# Nanobody design against aminodeoxychorismate lyase

The target is aminodeoxychorismate lyase from Clostridiales bacterium GWB2_37_7, possibly a single domain of it.

Target sequence: MTLDQVVILASIIEREAKWDKDRKTISAVFHNRLKKNMKLESCATVQYLLKDQKPDLTYEDLKVDSPYNTYMYAGLPIGPISSPGAKSIEAALYPDDVDYLFFFVSKDGSHIFSRTYEEHLNAQNKLK

Starting nanobody, numbered sequentially like the target: EVQLQASGGGLVQAGGSLRLSCAASGSTISSYAMAWYRQSPGKERELVAKSYYEEITYADSVKGRFTISNDAAKNTVDLQMNSLKPEDTAVYYCNADGIVSPGQGVGSENVWGQGTQVTVSS

The predicted pose of the binder on its target:
Amino acid sequence: MTLDQVVILASIIEREAKWDKDRKTISAVFHNRLKKNMKLESCATVQYLLKDQKPDLTYEDLKVDSPYNTYMYAGLPIGPISSPGAKSIEAALYPDDVDYLFFFVSKDGSHIFSRTYEEHLNAQNKLK
Amino acid sequence: EVQLQASGGGLVQAGGSLRLSCAASGSTISSYAMAWYRQSPGKERELVAKSYYEEITYADSVKGRFTISNDAAKNTVDLQMNSLKPEDTAVYYCNADGIVSPGQGVGSENVWGQGTQVTVSS
């Protein structure tokens, strides 16, 4: 990864993580998706495009046509979405060595990670 | 908003083959979990095959006989059905499930196409 790519990735990690303990695992998900040419699908990149922050994004919000929107285009967004701190930059450089591909945010702001689509759906359904 | 159109159903003799196609419009299928379901009279609708990137799932009753495939260029998801049996007779439905990162309060998009009838005679 180039320095610009590290900063861009760190900017997403900065906005996704509430807890320091999740930063390297969130980074691992994004690194794994990039390796597999999967879309990053980060809500933070969509929230960046919206003038007013929304607690509940609609599916239409996820379809905003922008090179920042990781639901629309594979790879990193065209630029940073925040000013990343040192811990997010560290996590971008040194992700956890795990095979997670999915995450979602629990009620307390922590992330729940999954390796497969089915695990992800099951985890989401349990928290309904 | 994604819209789905299923086609390719028909009447076929046991042992035969059919290829169902689901054409999507209004959005690309690359981020959706695409699936085929079927429903026989008097039974609940059941999953036949599901595809999300490299992850593919088949119902046990169709493993080895059916193949799901995506074509991003055509924006279609197909179901190749081989070695058809009378018990495969059903209305087949295409489904797109938009997996959204579940930031607080983000709902999933779940879209169904119209059914296409498959009838397998003995």
């Amino acid at each position: 990864m180039t320095l610009d790519q590290v900063v861009i990735l760190a900017s997403i990690i900065e906005r996704e993580a509430k807890w320091d303990k999740d930063r390297k695992t969130i980074s691992a998900v994004f690194h794994n998706r990039l390796k597999k040419n999967m879309k990053l699908e980060s809500c933070a990149t969509v929230q960046y495009l919206l003038k007013d922050q929304k607690p509940d994004l609609t599916y239409e919000d996820l379809k905003v046509d922008s090179p920042y929107n990781t639901y629309m285009y594979a790879g990193l967004p065209i630029g940073p979405i925040s000013s990343p701190g040192a811990k997010s930059i560290e996590a971008a450089l040194y992700p956890d060595d795990v095979d997670y591909l999915f995450f979602f945010v629990s009620k307390d702001g922590s992330h729940i990670f999954s390796r497969t689509y089915e695990e992800h759906l099951n985890a989401q359904n349990k928290l309904k | 908003e994604v819209q789905l159109q299923a086609s390719g159903g028909g009447l076929v003799q046991a042992g035969g083959s059919l290829r169902l196609s689901c054409a999507a419009s209004g959005s690309t299928i690359s981020s959706y979990a695409m699936a085929w379901y079927r429903q026989s009279p008097g039974k609940e609708r059941e999953l036949v095959a599901k595809s999300y990137y490299e992850e593919i799932t088949y119902a046990d009753s169709v493993k080895g006989r059916f193949t799901i495939s995506n074509d991003a260029a055509k924006n279609t998801v197909d179901l190749q059905m081989n070695s058809l049996k009378p018990e495969d007779t059903a209305v087949y439905y295409c489904n797109a499930d938009g997996i959204v990162s579940p930031g607080q309060g983000v709902g999933s998009e779940n879209v169904w196409g119209q059914g296409t009838q498959v009838t397998v005679s003995s």

All structures and binding outcomes here come from computation rather than experiment.

## V100I/P102A

By the model's reckoning, the V100I/P102A variant binds more strongly than the starting design, and it becomes the current lead. In CDR3, V100 only grazes the target, whereas I100 reaches target L62 and hydrogen-bonds through its backbone to H120. A102 keeps proline's contact with target F103 and adds a backbone hydrogen bond with C43, plausibly because alanine has the amide hydrogen that proline lacks. Binder Y52 and S101 also gain hydrogen bonds, to target R33 and E41 respectively.

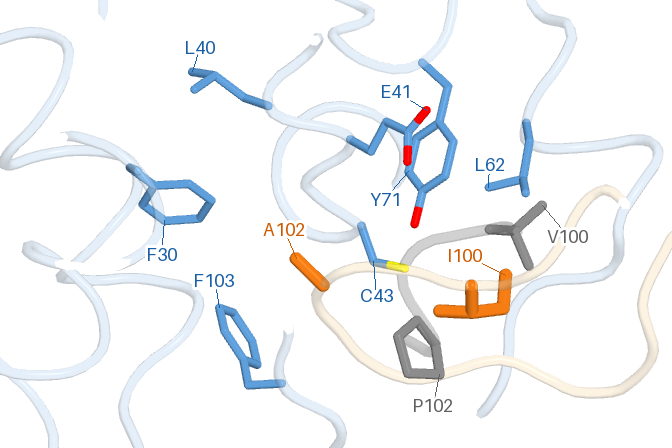
V100I/P102A near target C43, L62 and F103, with the old binder laid onto the new pose, old side chains gray, new ones orange and target residues blue. The close-ups each come from a single predicted structure, whose polar contacts are dashed; a bond that most other predictions lack is treated as absent in the text.

## A102H/E109S

The candidate with A102H/E109S is a weaker predicted hit than the current lead. In CDR3, H102 touches target R33, E41, F102 and F103 but gives up the backbone bond with C43. S109 stays against target Y59 without glutamate's salt bridge to K63. Backbone bonds to target F103 and L57 also go, so the added bulk may disturb the loop.

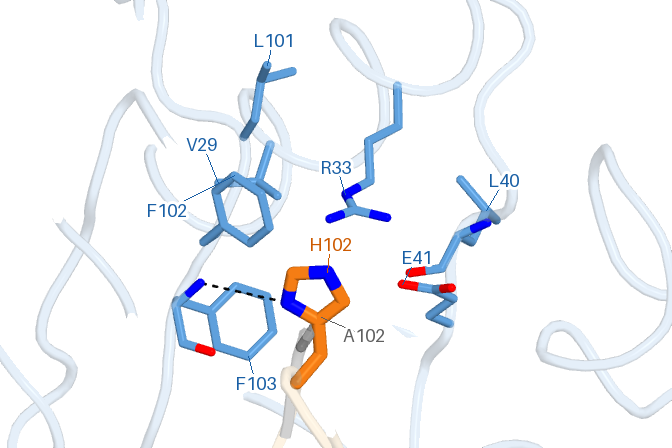
A102H with target R33, E41, F102 and F103.

## G103W/S108L

G103W/S108L, when placed in the current lead, shifts predicted binding unfavorably. CDR3 G103 pairs backbone to backbone with F103 in a target strand, and tryptophan trades this for contact with C43. L108 reaches target L62 and K63, where serine only brushes Y59, but binder I100 loses L62. The new hydrophobic contacts apparently do not repay these losses.

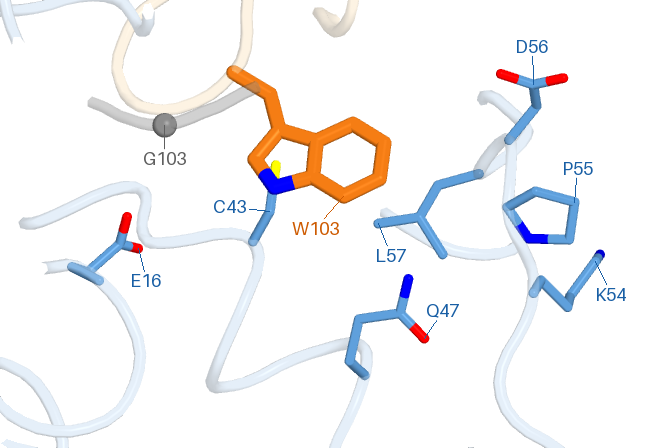
G103W near target C43, D56 and L57.

## T28I/Q104R

With T28I/Q104R in place, the binder is predicted to outperform the current lead, and both replacements carry forward. In CDR3, Q104 hydrogen-bonds to D56 in a target loop. Arginine makes this a salt bridge and adds hydrogen bonds to the backbone of target P55 and L57. In CDR1, I28 has no lasting contact, and T28 only skims target K39. The charge pairing is the likelier explanation, though it is not tested alone.

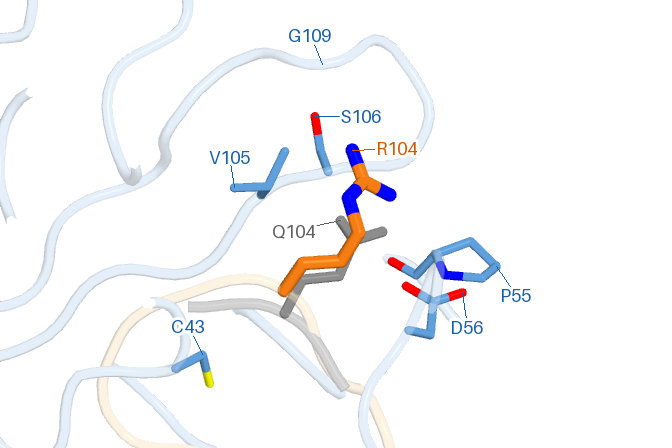
Q104R with target P55, D56 and V105.

## I99T/G105V

The model rates the I99T/G105V variant a weaker binder than the current lead. In CDR3, V105 settles against target L57, Y59 and L62, a patch that glycine hardly engages. T99, however, leaves isoleucine's place against target Y117 and H120 and bonds through its backbone to Y59. Binder D97 and Y52 lose their hydrogen bonds to target Y117 and R33, which may outweigh the new packing.

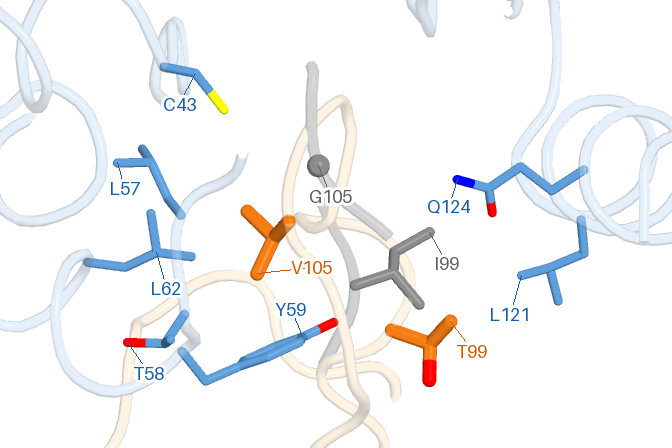
I99T/G105V near target L57, Y59, L62 and L121.

## Y32L/I100R

The candidate with Y32L/I100R is a far weaker predicted hit than the current lead. CDR1 Y32 rests against target Y59, which leucine does not. CDR3 R100 keeps the backbone bond to target H120 but exchanges isoleucine's contacts with Y59 and L62 for L121. Both replacements thus withdraw from the hydrophobic patch around Y59, a plausible cause of the drop.

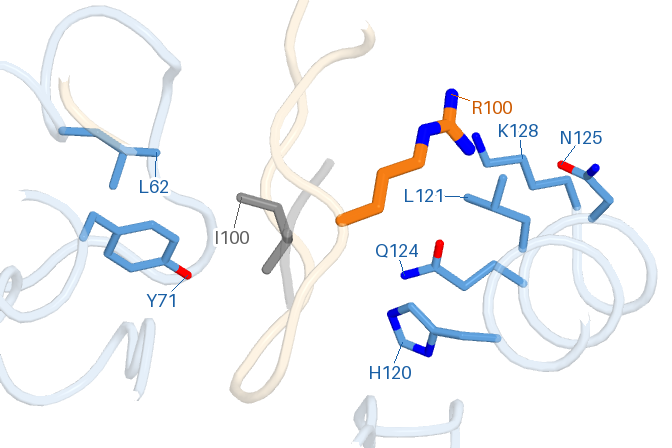
I100R among target L62, H120 and L121.

## Y52R/E55S

Placing Y52R/E55S in the current lead shifts predicted binding very unfavorably. The model finds no reliable pose, so only the old contacts can be read. CDR2 Y52 hydrogen-bonds to target R33 and E41 while its ring lies against M38, F102 and Y117. Neighboring E55 bonds to the backbone of target Y117 and E118. Arginine would probably bring positive charge near R33, and serine may be too short to stand in for glutamate.

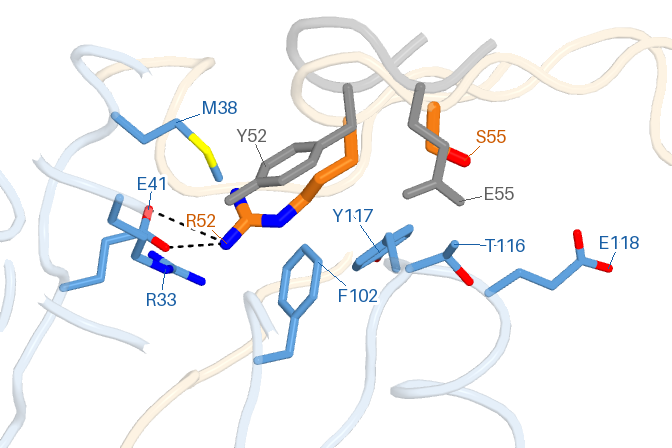
Y52R/E55S with target R33, E41, F102, Y117 and E118.

## S30R/G98E

With S30R/G98E in place, the binder is expected to underperform the current lead. CDR1 S30 hydrogen-bonds to target K39, while the like-charged arginine only skims it. CDR3 E98 leans on target Y59, which glycine just brushes, and forms a salt bridge with K63. Binder E109 loses its own bridge to K63, however, and R104 its bridge to D56. The new charge pair seems to displace an existing one.

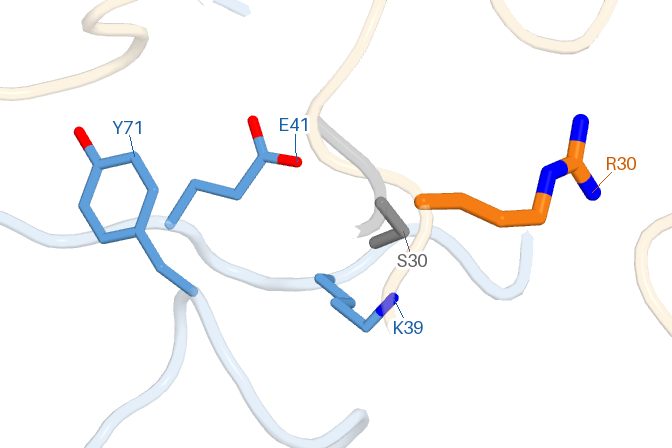
S30R near target K39, E41 and Y71.

## G98L/G105V

By the model's reckoning, the G98L/G105V variant binds more strongly than the current lead, and it takes over. Both CDR3 glycines make little contact. L98 lies against target Y59 and bonds to it through its backbone, while V105 covers L57, T58, Y59 and L62. In CDR1, S27 now reaches target M72, and the earlier I28 reaches L62 and K63. Filling this hydrophobic patch probably helps, but G105V also appears in the weaker I99T/G105V, so its value seems to depend on its partner.

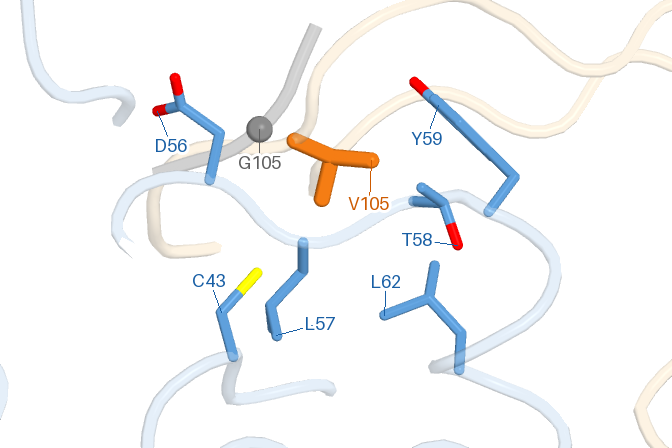
G105V with target L57, T58, Y59 and L62.

## Y52I/S108L

The candidate with Y52I/S108L is a much weaker predicted hit than the current lead. No trustworthy pose emerges. CDR3 S108 has only a glancing contact with target Y59, whereas isoleucine at CDR2 position 52 lacks both the ring and the hydroxyl that serve target F102, Y117, R33 and E41. Both candidates that remove Y52 lose the pose, which points to the tyrosine, although each carries a second replacement.

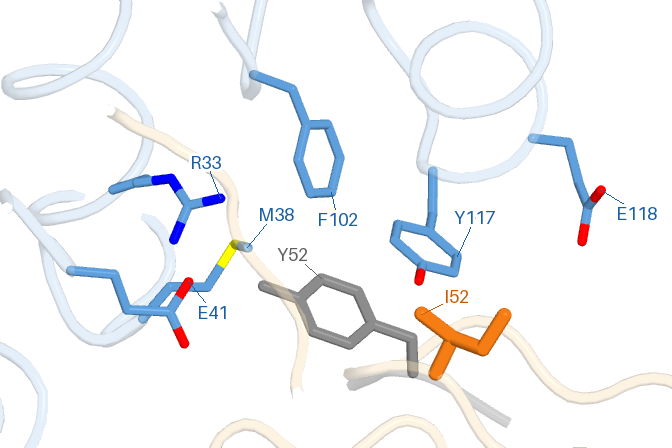
Y52I with target R33, M38, E41, F102 and Y117.

## D97S/I99T

D97S/I99T leaves predicted binding about where it is in the current lead, and it is not adopted. In CDR3, S97 loses aspartate's hydrogen bond to target Y117. T99 keeps isoleucine's contacts with Y117 and L121 on the target helix and adds a hydrogen bond to Q124. Loss and gain may cancel. Threonine can evidently fit here, unlike in I99T/G105V, where it leaves Y117.

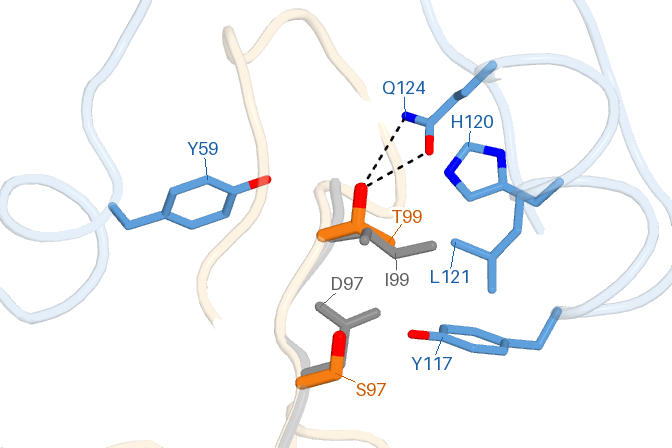
D97S/I99T near target Y117, L121 and Q124.

## I99V/A102P

With I99V/A102P in place, the binder is predicted to underperform the current lead. In CDR3, the shorter V99 keeps target Y117 but loses L121. P102 still touches target F30 and F103, yet the backbone bond with C43 disappears, as does the bond from binder Y52 to target R33. This mirrors the first candidate and supports a role for a free backbone amide at 102.

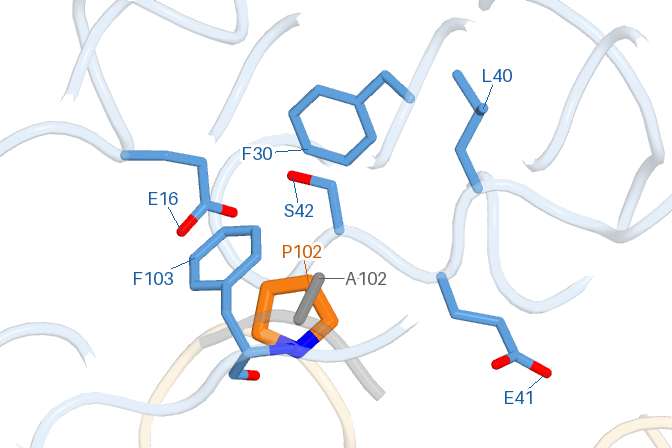
A102P with target F30, S42 and F103.

## A102L/G103L

The model rates the A102L/G103L variant a weaker binder than the current lead. The CDR3 leucines touch target C43, F104 and V105, but A102's backbone bond with C43 and G103's with target F103 and V105 are gone. Binder S101 also lets go of target R33 and E41. Large side chains probably keep this stretch from lying close to the target strand.

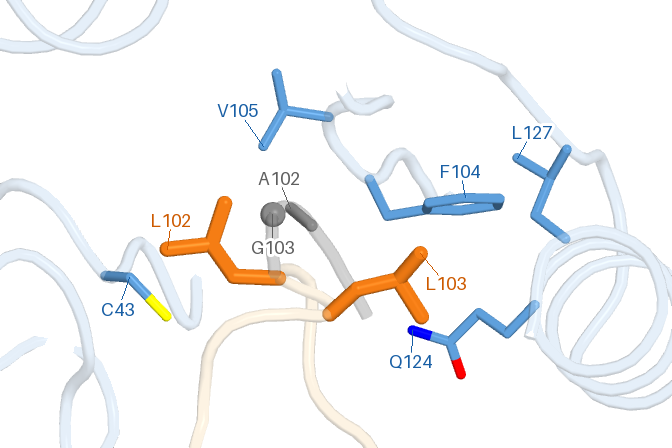
A102L/G103L near target C43, F104 and V105, with the old binder laid onto the new pose.

## L98I/G107K

The candidate with L98I/G107K is a far weaker predicted hit than the current lead. In CDR3, I98 still touches target Y59 but lacks leucine's backbone bond to it. K107 finds no stable partner, where glycine brushes Y59. Binder S27 and I28 also lose target M72, L62 and K63. Branching near the backbone at 98, or lost flexibility at 107, may reshape the loop.

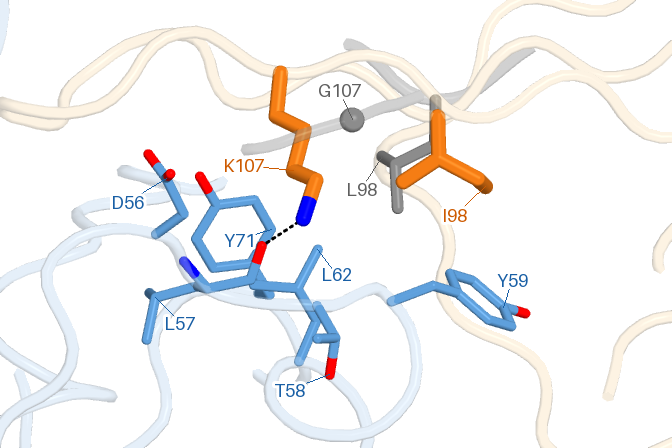
L98I/G107K near target L57, Y59 and L62.

## S27T/A33R

S27T/A33R, when placed in the current lead, shifts predicted binding sharply for the worse. In CDR1, T27 loses serine's contact with target M72, and neighboring I28 comes away from L62, K63 and Y71. Arginine at 33 touches target Y117 just as alanine does, with no new polar bond. The loop may be displaced, but the contacts do not fully explain so large a drop.

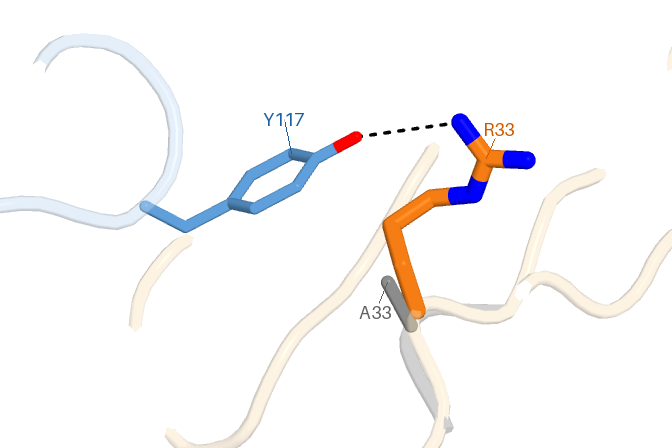
A33R beside target Y117.

## I100T/S101G

With I100T/S101G in place, the binder is expected to fall well short of the current lead. In CDR3, T100 keeps the backbone bond to target H120 but moves from C43 to Y59. G101 retains only the backbone pairing with target F103, without serine's bonds to R33, E41 and Y71. Binder Y52 also loses target R33, suggesting that the serine hydroxyl supports a shared polar network.

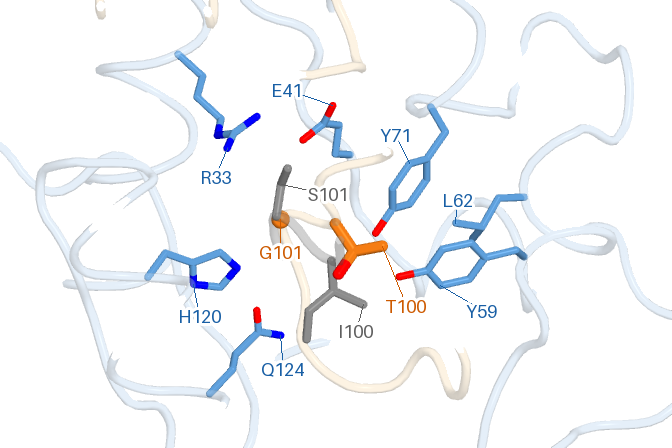
I100T/S101G with target R33, E41, Y59 and H120.

## Y53N/A102L

By the model's reckoning, the Y53N/A102L variant binds more weakly than the current lead. CDR2 N53 stays against target M38 but lacks tyrosine's hydrogen bond to the K39 backbone. CDR3 L102 merely grazes target C43, giving up alanine's backbone bond there and its contacts with F30 and F103. As with histidine and proline, the loss of that bond may contribute.

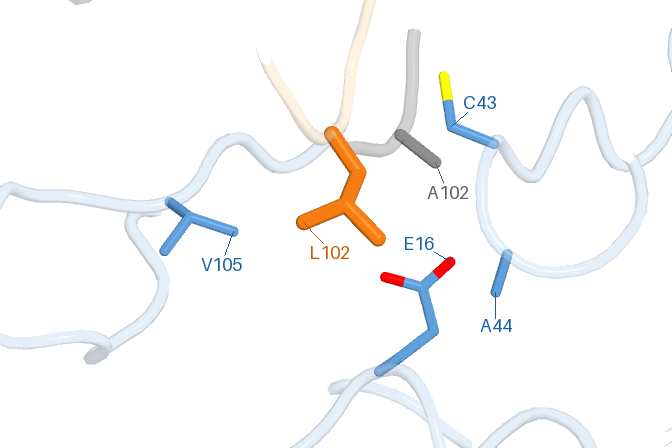
A102L near target E16, C43 and V105, with the old binder laid onto the new pose.

## Best design

The best design carries T28I/G98L/V100I/P102A/Q104R/G105V and is predicted to bind far better than the start, with a confidently modelled interface.

Final sequence: EVQLQASGGGLVQAGGSLRLSCAASGSIISSYAMAWYRQSPGKERELVAKSYYEEITYADSVKGRFTISNDAAKNTVDLQMNSLKPEDTAVYYCNADLIISAGRVVGSENVWGQGTQVTVSS

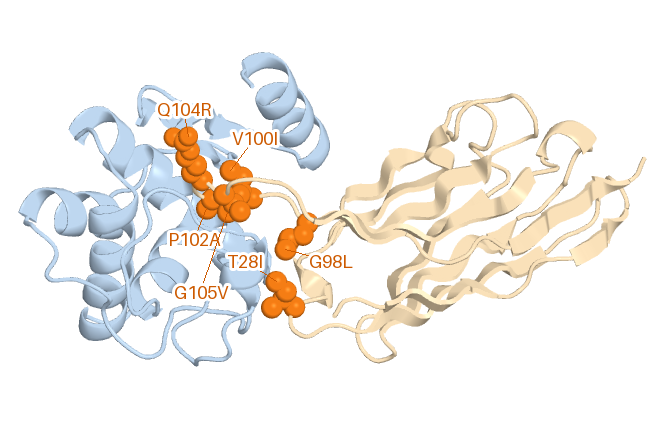
The final complex, with the target pale blue, the binder pale orange and side chains that differ from the start as orange spheres.

## What this target wants

Every candidate pairs two replacements, so preferences at single positions are inferences. The predictions favor a compact CDR3 segment along the target strand: S101 to hydrogen-bond with target R33 and E41, then A102 and G103 to pair with the backbone of target C43, F103 and V105. In CDR2, they favor Y52, whose ring and hydroxyl both find partners, supported by Y53 and E55.

The target surface from L57 to L62 suits aliphatic side chains at binder positions 28, 98 and 105. I100 sits against target C43, and position 99 faces target Y117 and L121, accepting isoleucine or, alongside D97S, threonine. The favored charges are binder R104 opposite target D56, E109 opposite K63 and K50 opposite E118.

The predictions disfavor removing Y52 or the S101 hydroxyl, bulk at 102 or 103, proline at 102, arginine at 30, 33 or 100, and a second acid competing for target K63. Extra side-chain contact tends not to pay when it costs CDR3 its backbone hydrogen bonds.